Tuning a nanobody against a Paenibacillus DUF309 protein

The surface this nanobody covers is a stretch of helix and the loop that follows it, in a DUF309 domain-containing protein from Paenibacillus. The helix mixes greasy and charged side chains, while the loop offers a tryptophan and exposed backbone. Every structure and outcome below is a computational prediction, with no experimental check.

Target: MREYPDAYYSYLIQFHATRDYFECHELLEEYWKKHPQDNRSALWVALIGTAVGQYHERRGNLRGAAKSYSHALGRLEAHGLDEVGLDSGKLIQLLEARREEAEKALPYRDMMLPFADQTLLEACIKLCGEQGLEWGAPSPMDNAELIHRHKLRDRSDVIAARADALKLRRQDRNRS

Starting nanobody: EVQLVESGGGLVQAGGSLRLSCVASGIIIEEDILAWYRQPPGNERDWVATIVNEYEVYADSVKGRFTVSRDNAKNTLYLQMNSLEPEDTATYYCWDSNNKIWGQGTLVTVSS

Structure prediction before any mutation:
């Protein structure tokens, strides 16, 4: 019944409750790079692109948002989302609409992902509620730290983790 | 214009029952993800239950005692609370995840 990584549950809660899209990216990227045998890697990358698209659109980087949505769509056209419990057809339609809206500079809107696995949705709602969060909460648009998190954080740990994951560059430099 | 209004709170003895209603106006809640939260006196708001389509999800502390339901014809969310305990004393709020709105709350007091 639980065929999904813990990082994916965390991704879904962050995406729908805290709206911390940078954390969404970090959670799945770390999982994906550590699990090269997971045959759903293209789907994880598509979901990372979805969160990155929302991150960029919300902060007004509309070109970056449209590009991220296009990359996610490319992955989804090659693979269905059934293996990650989402409705592929509905997500494709949603991302196409959001890409168009970004290209036309329409106002940012929070996104709710379309679930196909009801058991997954129920588990996420329960975990979200147990953490004291509201499923579907709006983006905290007045929280500059969260909205622009990437620009406001020390990136030393992220740079080191990516260097380790590339395997060609075994640099053990932590820039903390 | 758009609002959720809770009712049905009151004073009840431990072991008793209450039924809360949350009536929506200005929106249609039929396909929404709807939830009940409660805020005990002096504490943070806690999640109680959520209804999504035909499915119900409960906090462990209320599972088996509380039932969330929806009447789409009346545009109303319900919370049936049985076997009430003093720890259930709180102001109860409904939340619409899709429209991102809270009700104003209804007070439930459970006396021992």
């Amino acid at each position: 019944m639980r065929e999904y990584p813990d990082a994916y549950y965390s991704y879904l809660i962050q995406f729908h409750a805290t709206r911390d899209y940078f954390e969404c990216h970090e959670l799945l990227e770390e999982y994906w790079k550590k699990h090269p045998q997971d045959n759903r890697s293209a789907l994880w990358v598509a979901l990372i692109g979805t969160a990155v698209g929302q991150y960029h659109e919300r902060r007004g980087n509309l070109r970056g948002a449209a590009k991220s949505y296009s990359h996610a769509l490319g992955r989804l056209e090659a693979h269905g989302l059934d293996e990650v419990g989402l409705d592929s057809g509905k997500l494709i339609q949603l991302l196409e609409a959001r890409r168009e809206e970004a290209e036309k500079a329409l106002p940012y809107r929070d996104m709710m992902l379309p679930f196909a696995d009801q058991t997954l949705l129920e588990a996420c709602i329960k975990l979200c509620g147990e953490q004291g969060l509201e499923w579907g909460a709006p983006s905290p648009m007045d929280n500059a730290e969260l909205i622009h998190r990437h620009k406001l954080r020390d990136r030393s740990d992220v740079i080191a983790a990516r260097a380790d994951a590339l395997k060609l560059r075994r640099q053990d430099r932590n820039r903390s | 214009e758009v609002q959720l209004v809770e009712s049905g709170g009151g004073l009840v003895q431990a072991g008793g029952s209450l039924r809360l209603s949350c009536v929506a106006s200005g929106i249609i809640i039929e396909e929404d993800i709807l939830a009940w939260y409660r805020q005990p006196p002096g504490n943070e708001r806690d999640w109680v239950a959520t209804i999504v389509n035909e499915y119900e999800v409960y906090a462990d502390s209320v599972k088996g005692r509380f039932t969330v339901s929806r009447d789409n014809a009346k545009n109303t969310l319900y919370l049936q609370m049985n076997s009430l305990e003093p720890e259930d004393t709180a102001t109860y709020y409904c939340w619409d995840s899709n429209n991102k709105i809270w009700g104003q709350g209804t007070l439930v007091t459970v006396s021992s």

Numbering runs straight along each chain, not by an antibody scheme. At the start, the nanobody's CDR2 and nearby framework lie against the target helix around Ile125, while CDR3 meets the target loop around Trp135. Each mutant is compared with the parent sequence, meaning the best design up to that point.

K100R changes a CDR3 lysine that rests against target Asp110, Gly136, Ala137 and Pro138, close to the like charge of Arg19. The consequence for predicted binding is that it worsens sharply. No reliable docked arrangement emerges, so the parent stays. Arginine keeps the charge but has a broader tip, which may be awkward near Arg19 in this pose.

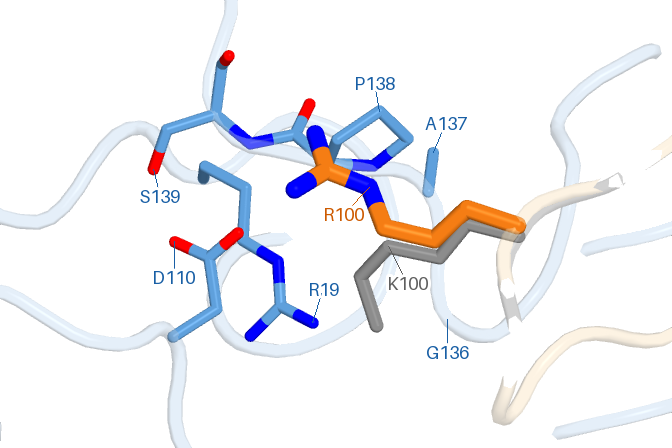
K100R overlaid on the parent pose near target Arg19, Asp110 and Pro138, with the old side chain gray, the new one orange and target residues blue. The close-ups each come from a single predicted structure, whose polar contacts are dashed; some don't hold up in repeat predictions, and the text doesn't count them.

T50Y replaces a small CDR2 threonine that touches Ile125 on the target helix. Honestly, this mutant looks like a big step backward in the prediction, and it is dropped. The complex cannot be placed with confidence. My guess is that the space against the helix is too tight for a ring.

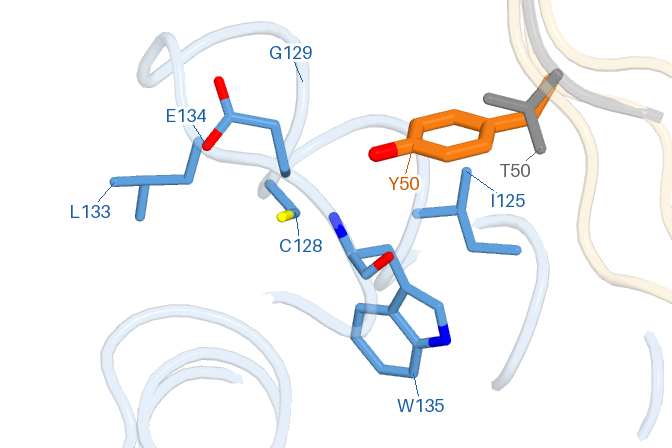
T50Y overlaid on the parent pose, with target Ile125, Gly129 and Trp135.

T50K/V52T changes that threonine along with CDR2 Val52, which also leans on target Ile125. Predicted affinity is flagged as far down, and neither substitution is kept. There is no trustworthy pose to inspect. A long, charged lysine seems a poor partner for isoleucine, but its effect cannot be separated from the polar swap at 52.

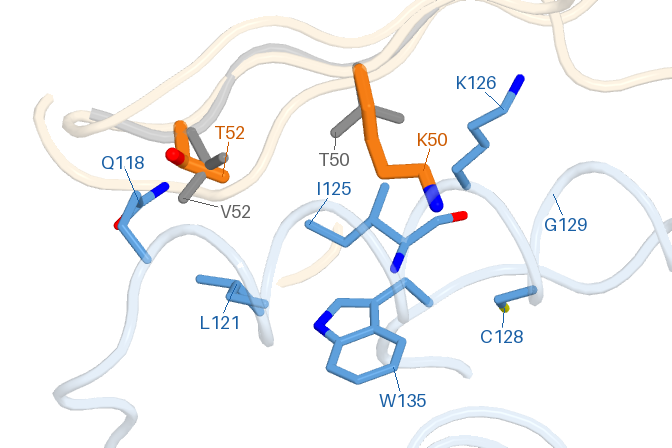
T50K/V52T overlaid on the parent pose, with target Leu121, Ile125 and Trp135.

S97E alters a CDR3 serine that lies against target Trp135 and hydrogen bonds to its backbone. Here modelled binding worsens greatly, leaving the parent in place. The nanobody finds no dependable position. A serine hydroxyl bonds at short range, and glutamate probably overshoots while bringing a charge close to the loop.

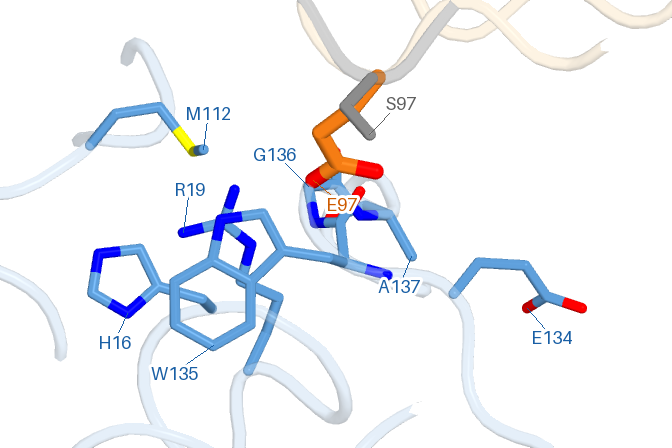
S97E overlaid on the parent pose, with target Glu134, Trp135 and Gly136.

S97Q tries a neutral amide in place of the same serine and its bond to the target backbone. Frankly, the mutant looks much weaker as modelled, and it is set aside. Again the docking is unresolved. Glutamine is about as long as glutamate, so charge alone is unlikely to be the problem.

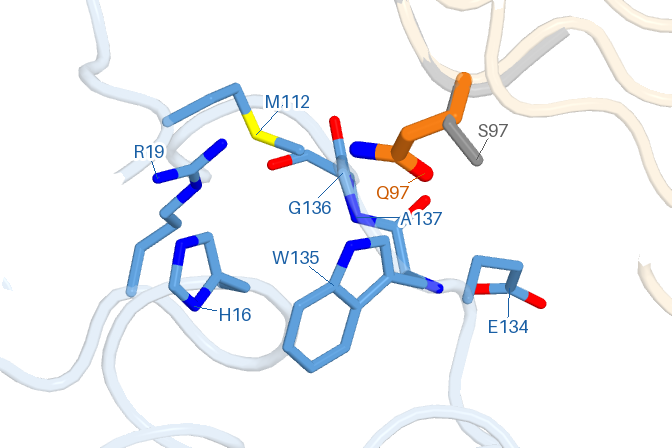
S97Q overlaid on the parent pose, with target Trp135, Gly136 and Ala137.

V52L/Y55F enlarges the CDR2 valine touching target Ile125 and removes the hydroxyl from CDR2 Tyr55, which contacts target Gln118 and Glu122. The call on predicted affinity is steeply down, so the parent stands. No credible complex forms. Both swaps look conservative on paper, and nothing here tells us which is responsible.

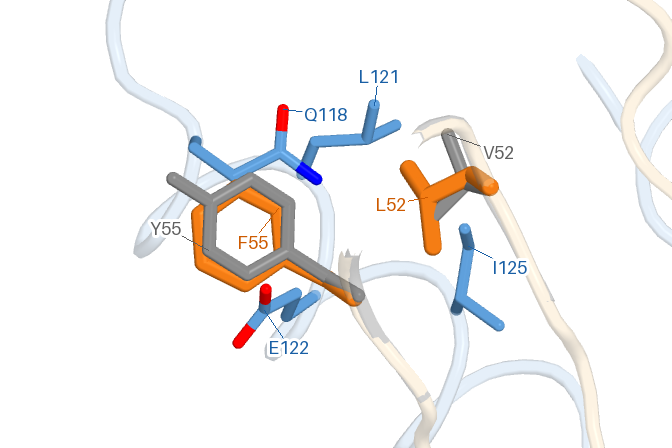
V52L/Y55F overlaid on the parent pose, with target Gln118, Leu121, Glu122 and Ile125.

Y55V trades that tyrosine, lying against target Gln118 and Glu122, for a small branched side chain. This time predicted binding improves, and the mutant becomes the parent sequence. Val55 touches only Glu122, and the pose shifts. Nanobody Tyr37 leaves target Glu134, and hydrogen bonds disappear between nanobody Tyr58 and target Lys126 and between nanobody Trp95 and target Trp135. Those losses do not explain a gain, though removing the ring may let CDR2 settle more comfortably on the helix.

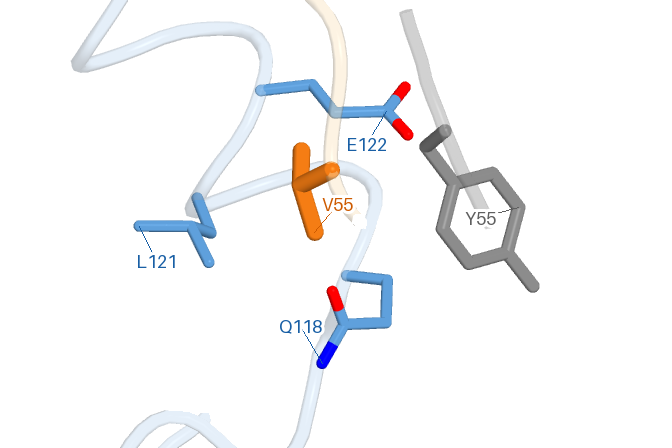
Y55V beside target Gln118, Leu121 and Glu122.

V52Q puts a longer, polar residue in place of the CDR2 valine on target Ile125. Honestly, the computed result looks like an improvement, and Gln52 joins Val55 in the parent. The glutamine now touches target Leu121 and hydrogen bonds to Trp135. It probably helps by having both the reach and the polar tip to engage the loop from CDR2.

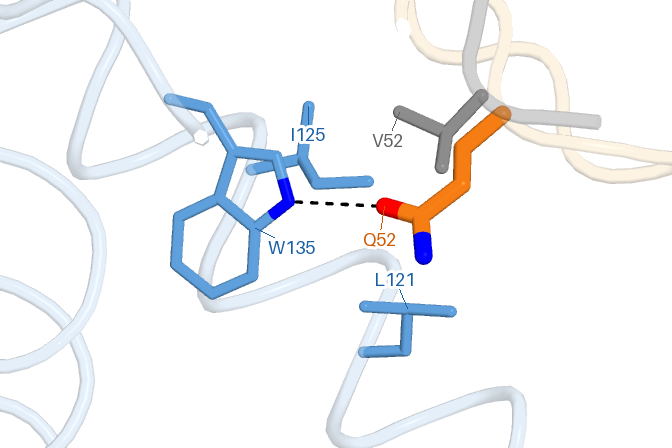
V52Q among target Leu121, Ile125 and Trp135.

S97W returns to the CDR3 serine, which in this parent bonds to the backbone of target Trp135 and touches Gly136. Expected affinity registers far lower, and the substitution is discarded. The model offers no convincing placement. An indole likely cannot fit where the nanobody approaches the target's main chain so closely.

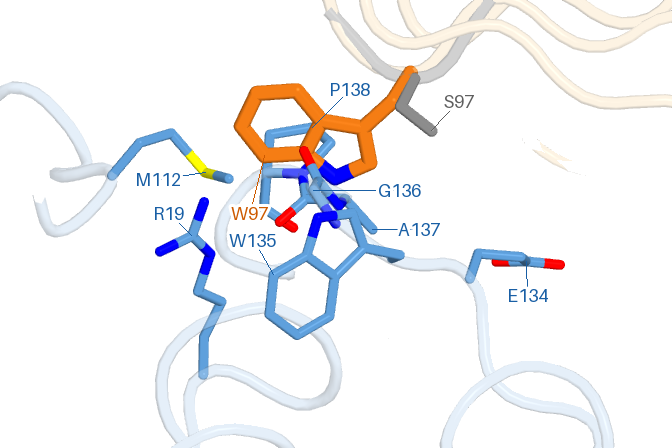
S97W overlaid on the parent pose, with target Trp135, Gly136 and Pro138.

Q52P replaces the new glutamine, which contacts target Leu121 and bonds to Trp135. The effect on computed binding is a large loss, so Gln52 stays. The bound arrangement becomes uncertain. Proline cannot supply that side-chain hydrogen bond, and its ring may also distort the CDR2 backbone.

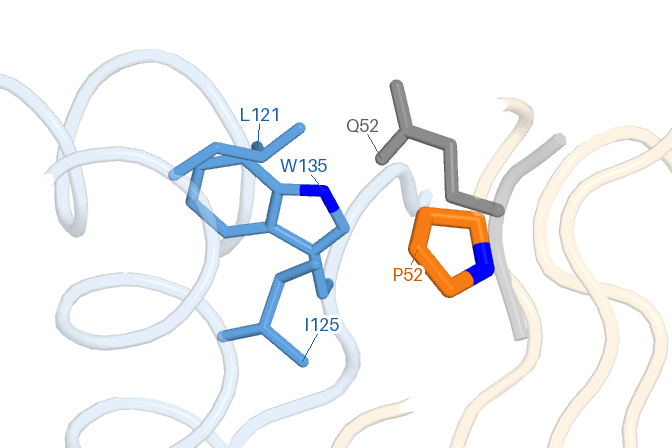
Q52P overlaid on the parent pose, with target Leu121, Ile125 and Trp135.

V57Y/S97Y puts tyrosines at CDR2 Val57, which sits against target Glu122, Ile125 and Lys126, and at Ser97, the partner of target Trp135 and Gly136. To be blunt, the mutant looks like a major predicted setback and is not kept. The nanobody adopts a different pose, with Tyr57 on target Glu103 and Tyr97 against Leu62, Ala105 and Leu106. The original site presumably cannot accommodate one or both rings, and the new contacts do not compensate.

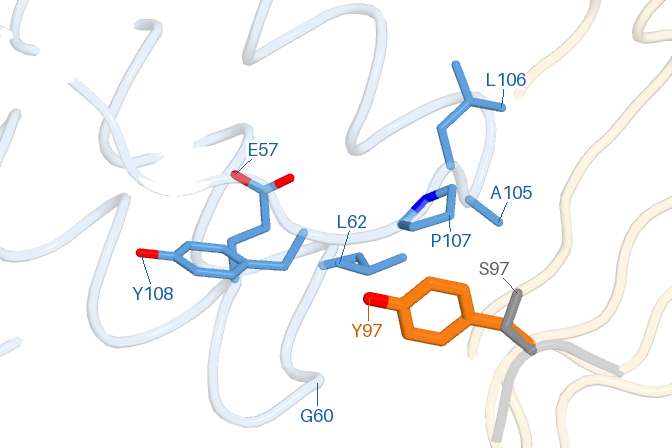
S97Y with the old binder laid onto the new pose, near target Leu62, Ala105 and Leu106.

K100Y swaps out the CDR3 lysine, whose contact in this parent is just target Pro138. Modelled affinity reads far down, and the lysine remains. Tyr100 still touches Pro138 and nanobody Tyr37 regains target Glu134, but Ser97 loses its hydrogen bond to the target backbone. Aromatic rings often pair well with proline, yet this one may pull CDR3 out of alignment.

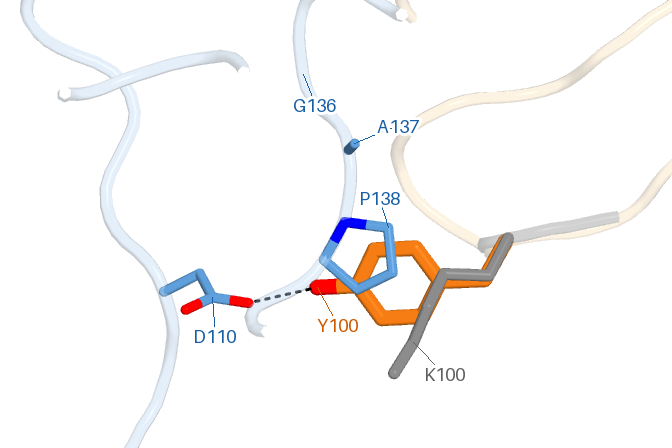
K100Y with the old binder laid onto the new pose, near target Gly136, Ala137 and Pro138.

S97L offers an aliphatic side chain where serine bonds to target Trp135 and touches Gly136. In this case predicted binding worsens drastically, and the parent is unchanged. No pose can be trusted. Leucine adds bulk and has no polar group, so it would leave the target backbone without its partner.

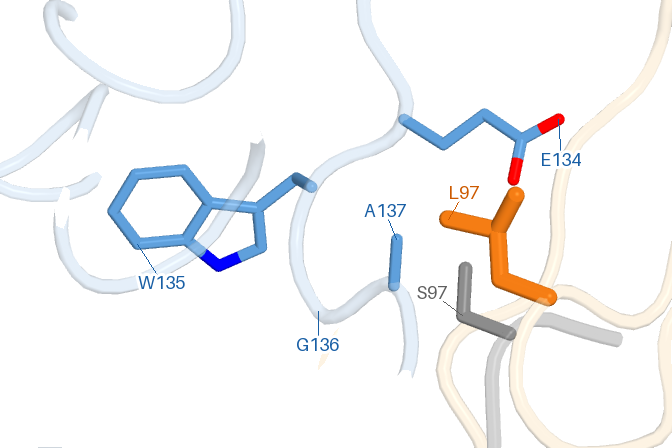
S97L beside target Glu134, Trp135 and Gly136.

S97N is a more modest change to the serine on target Trp135 and Gly136, since asparagine is short and polar. Honestly, it also looks like a long step backward in the model, and serine stays. Docking is again unreliable. Being able to hydrogen bond is apparently not enough, and exact size and geometry seem to matter.

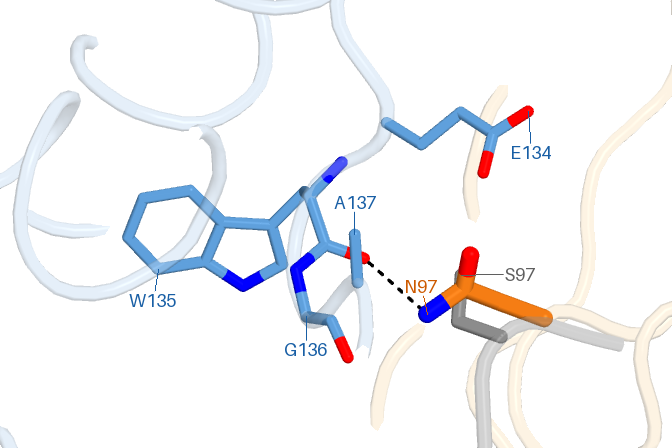
S97N beside target Trp135, Gly136 and Ala137.

Q52P/K100R changes both the glutamine touching target Leu121 and Trp135 and the lysine on target Pro138. The predicted affinity signal is strongly down, and the pair is rejected. The complex has no well-defined arrangement. Q52P alone already does this to the same parent, so we learn little about the arginine.

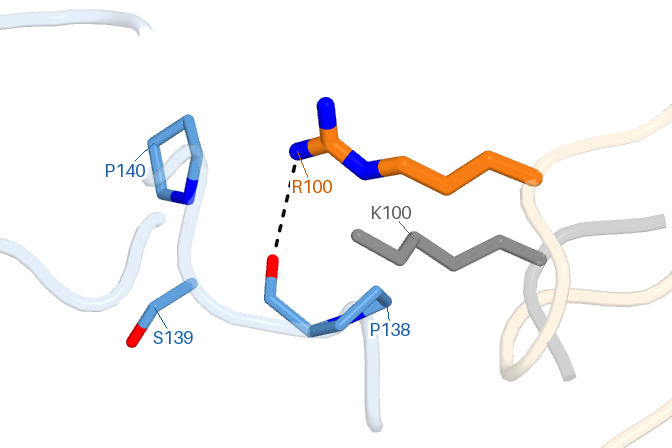
K100R from the Q52P/K100R mutant, beside target Pro138, Ser139 and Pro140.

E56K/K100R reverses the charge of CDR2 Glu56, which has no consistent target contact, and again replaces the lysine on target Pro138. For this pair, predicted binding improves, and both substitutions enter the parent sequence. Arg100 rests on Pro138 and hydrogen bonds to its backbone, Lys56 still makes no lasting contact, and Gln52 lets go of target Leu121. The new bond is a plausible contributor, as is a longer-range attraction between Lys56 and the target's glutamates, but neither substitution is isolated. Since K100R hurts the starting design, any benefit it brings seems to depend on the other substitutions, perhaps through the shifted pose.

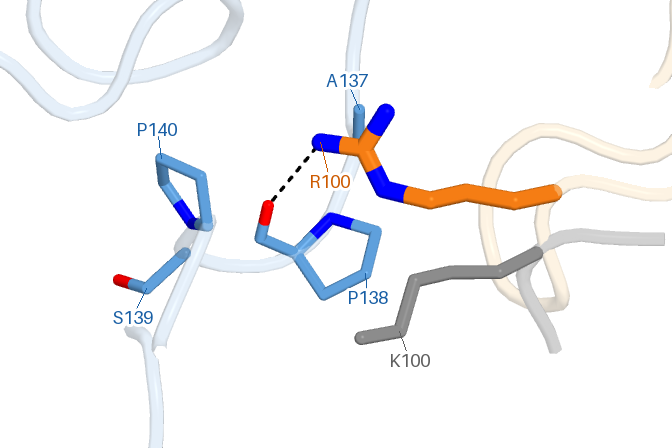
K100R from the E56K/K100R mutant, beside target Ala137, Pro138 and Ser139.

Y58W/S97V enlarges CDR2 Tyr58, which only grazes target Lys126, and replaces the serine bonded to the backbone of target Trp135. Candidly, the mutant looks far weaker in the prediction, and the parent is retained. Trp58 still just brushes Lys126, while Val97 touches target Gly136 without the hydrogen bond. Arg100 also loses its bond to target Pro138, and nanobody Lys63 comes near the like charge of target Lys126. A loosened grip on the loop would fit the other results at 97, though Y58W may contribute.

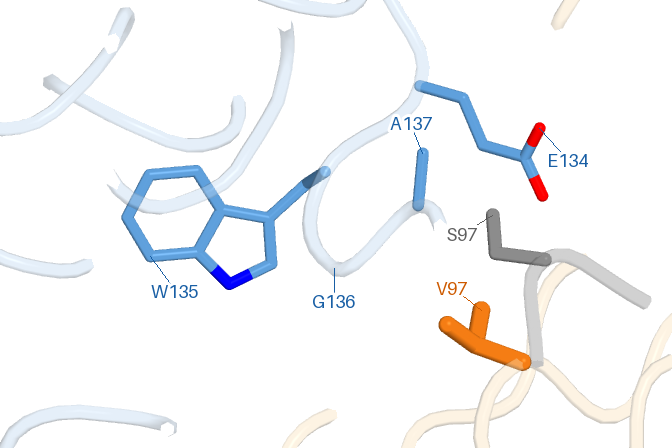
S97V from the Y58W/S97V mutant, beside target Glu134, Trp135 and Gly136.

The best design overall is V52Q/Y55V/E56K/K100R. It is predicted to bind far better than the starting nanobody, and its interface is modelled with confidence.

Final nanobody: EVQLVESGGGLVQAGGSLRLSCVASGIIIEEDILAWYRQPPGNERDWVATIQNEVKVYADSVKGRFTVSRDNAKNTLYLQMNSLEPEDTATYYCWDSNNRIWGQGTLVTVSS

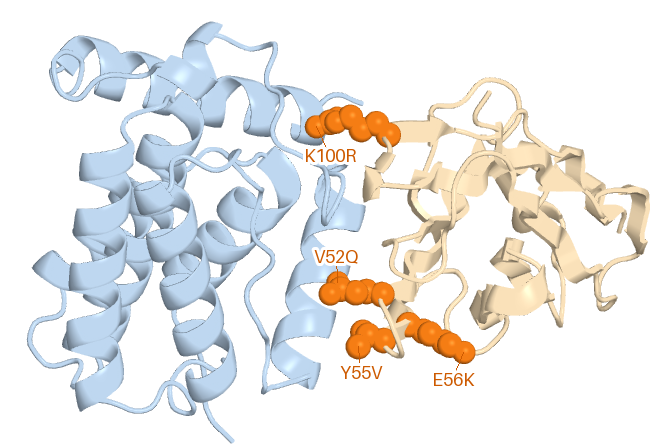
The whole final complex, with the target pale blue, the nanobody pale orange and the side chains that differ from the start as orange spheres.

So what does this target want? On the helix, the predictions favor compact side chains: nanobody Thr50 on target Ile125, Val55 on Glu122, and Val57 across Glu122, Ile125 and Lys126. The framework completes that side, with Trp47 against target Lys126 and Gly129, and Asp60 forming a salt bridge to Lys126 despite the nearby like charge of Glu130. Those framework residues go untested, as do nanobody Ile33 on target Trp135 and Trp95 on target Glu134.

On the loop, the predictions favor precisely placed hydrogen bonds. That means a glutamine at nanobody position 52 to reach target Trp135, and a serine at 97 for the backbone of the same residue. An arginine at 100 reaches the backbone of target Pro138, but it is favored only in combination with Gln52, Val55 and Lys56.

The modelled results argue most consistently against anything larger than serine at 97, whether charged, polar or greasy. They also disfavor tyrosine at 50 or 100, proline at 52 and, less certainly, lysine at 50 or a ring at 57. Overall, they favor a close fit to the helix and well-aimed polar contacts with the loop over added bulk.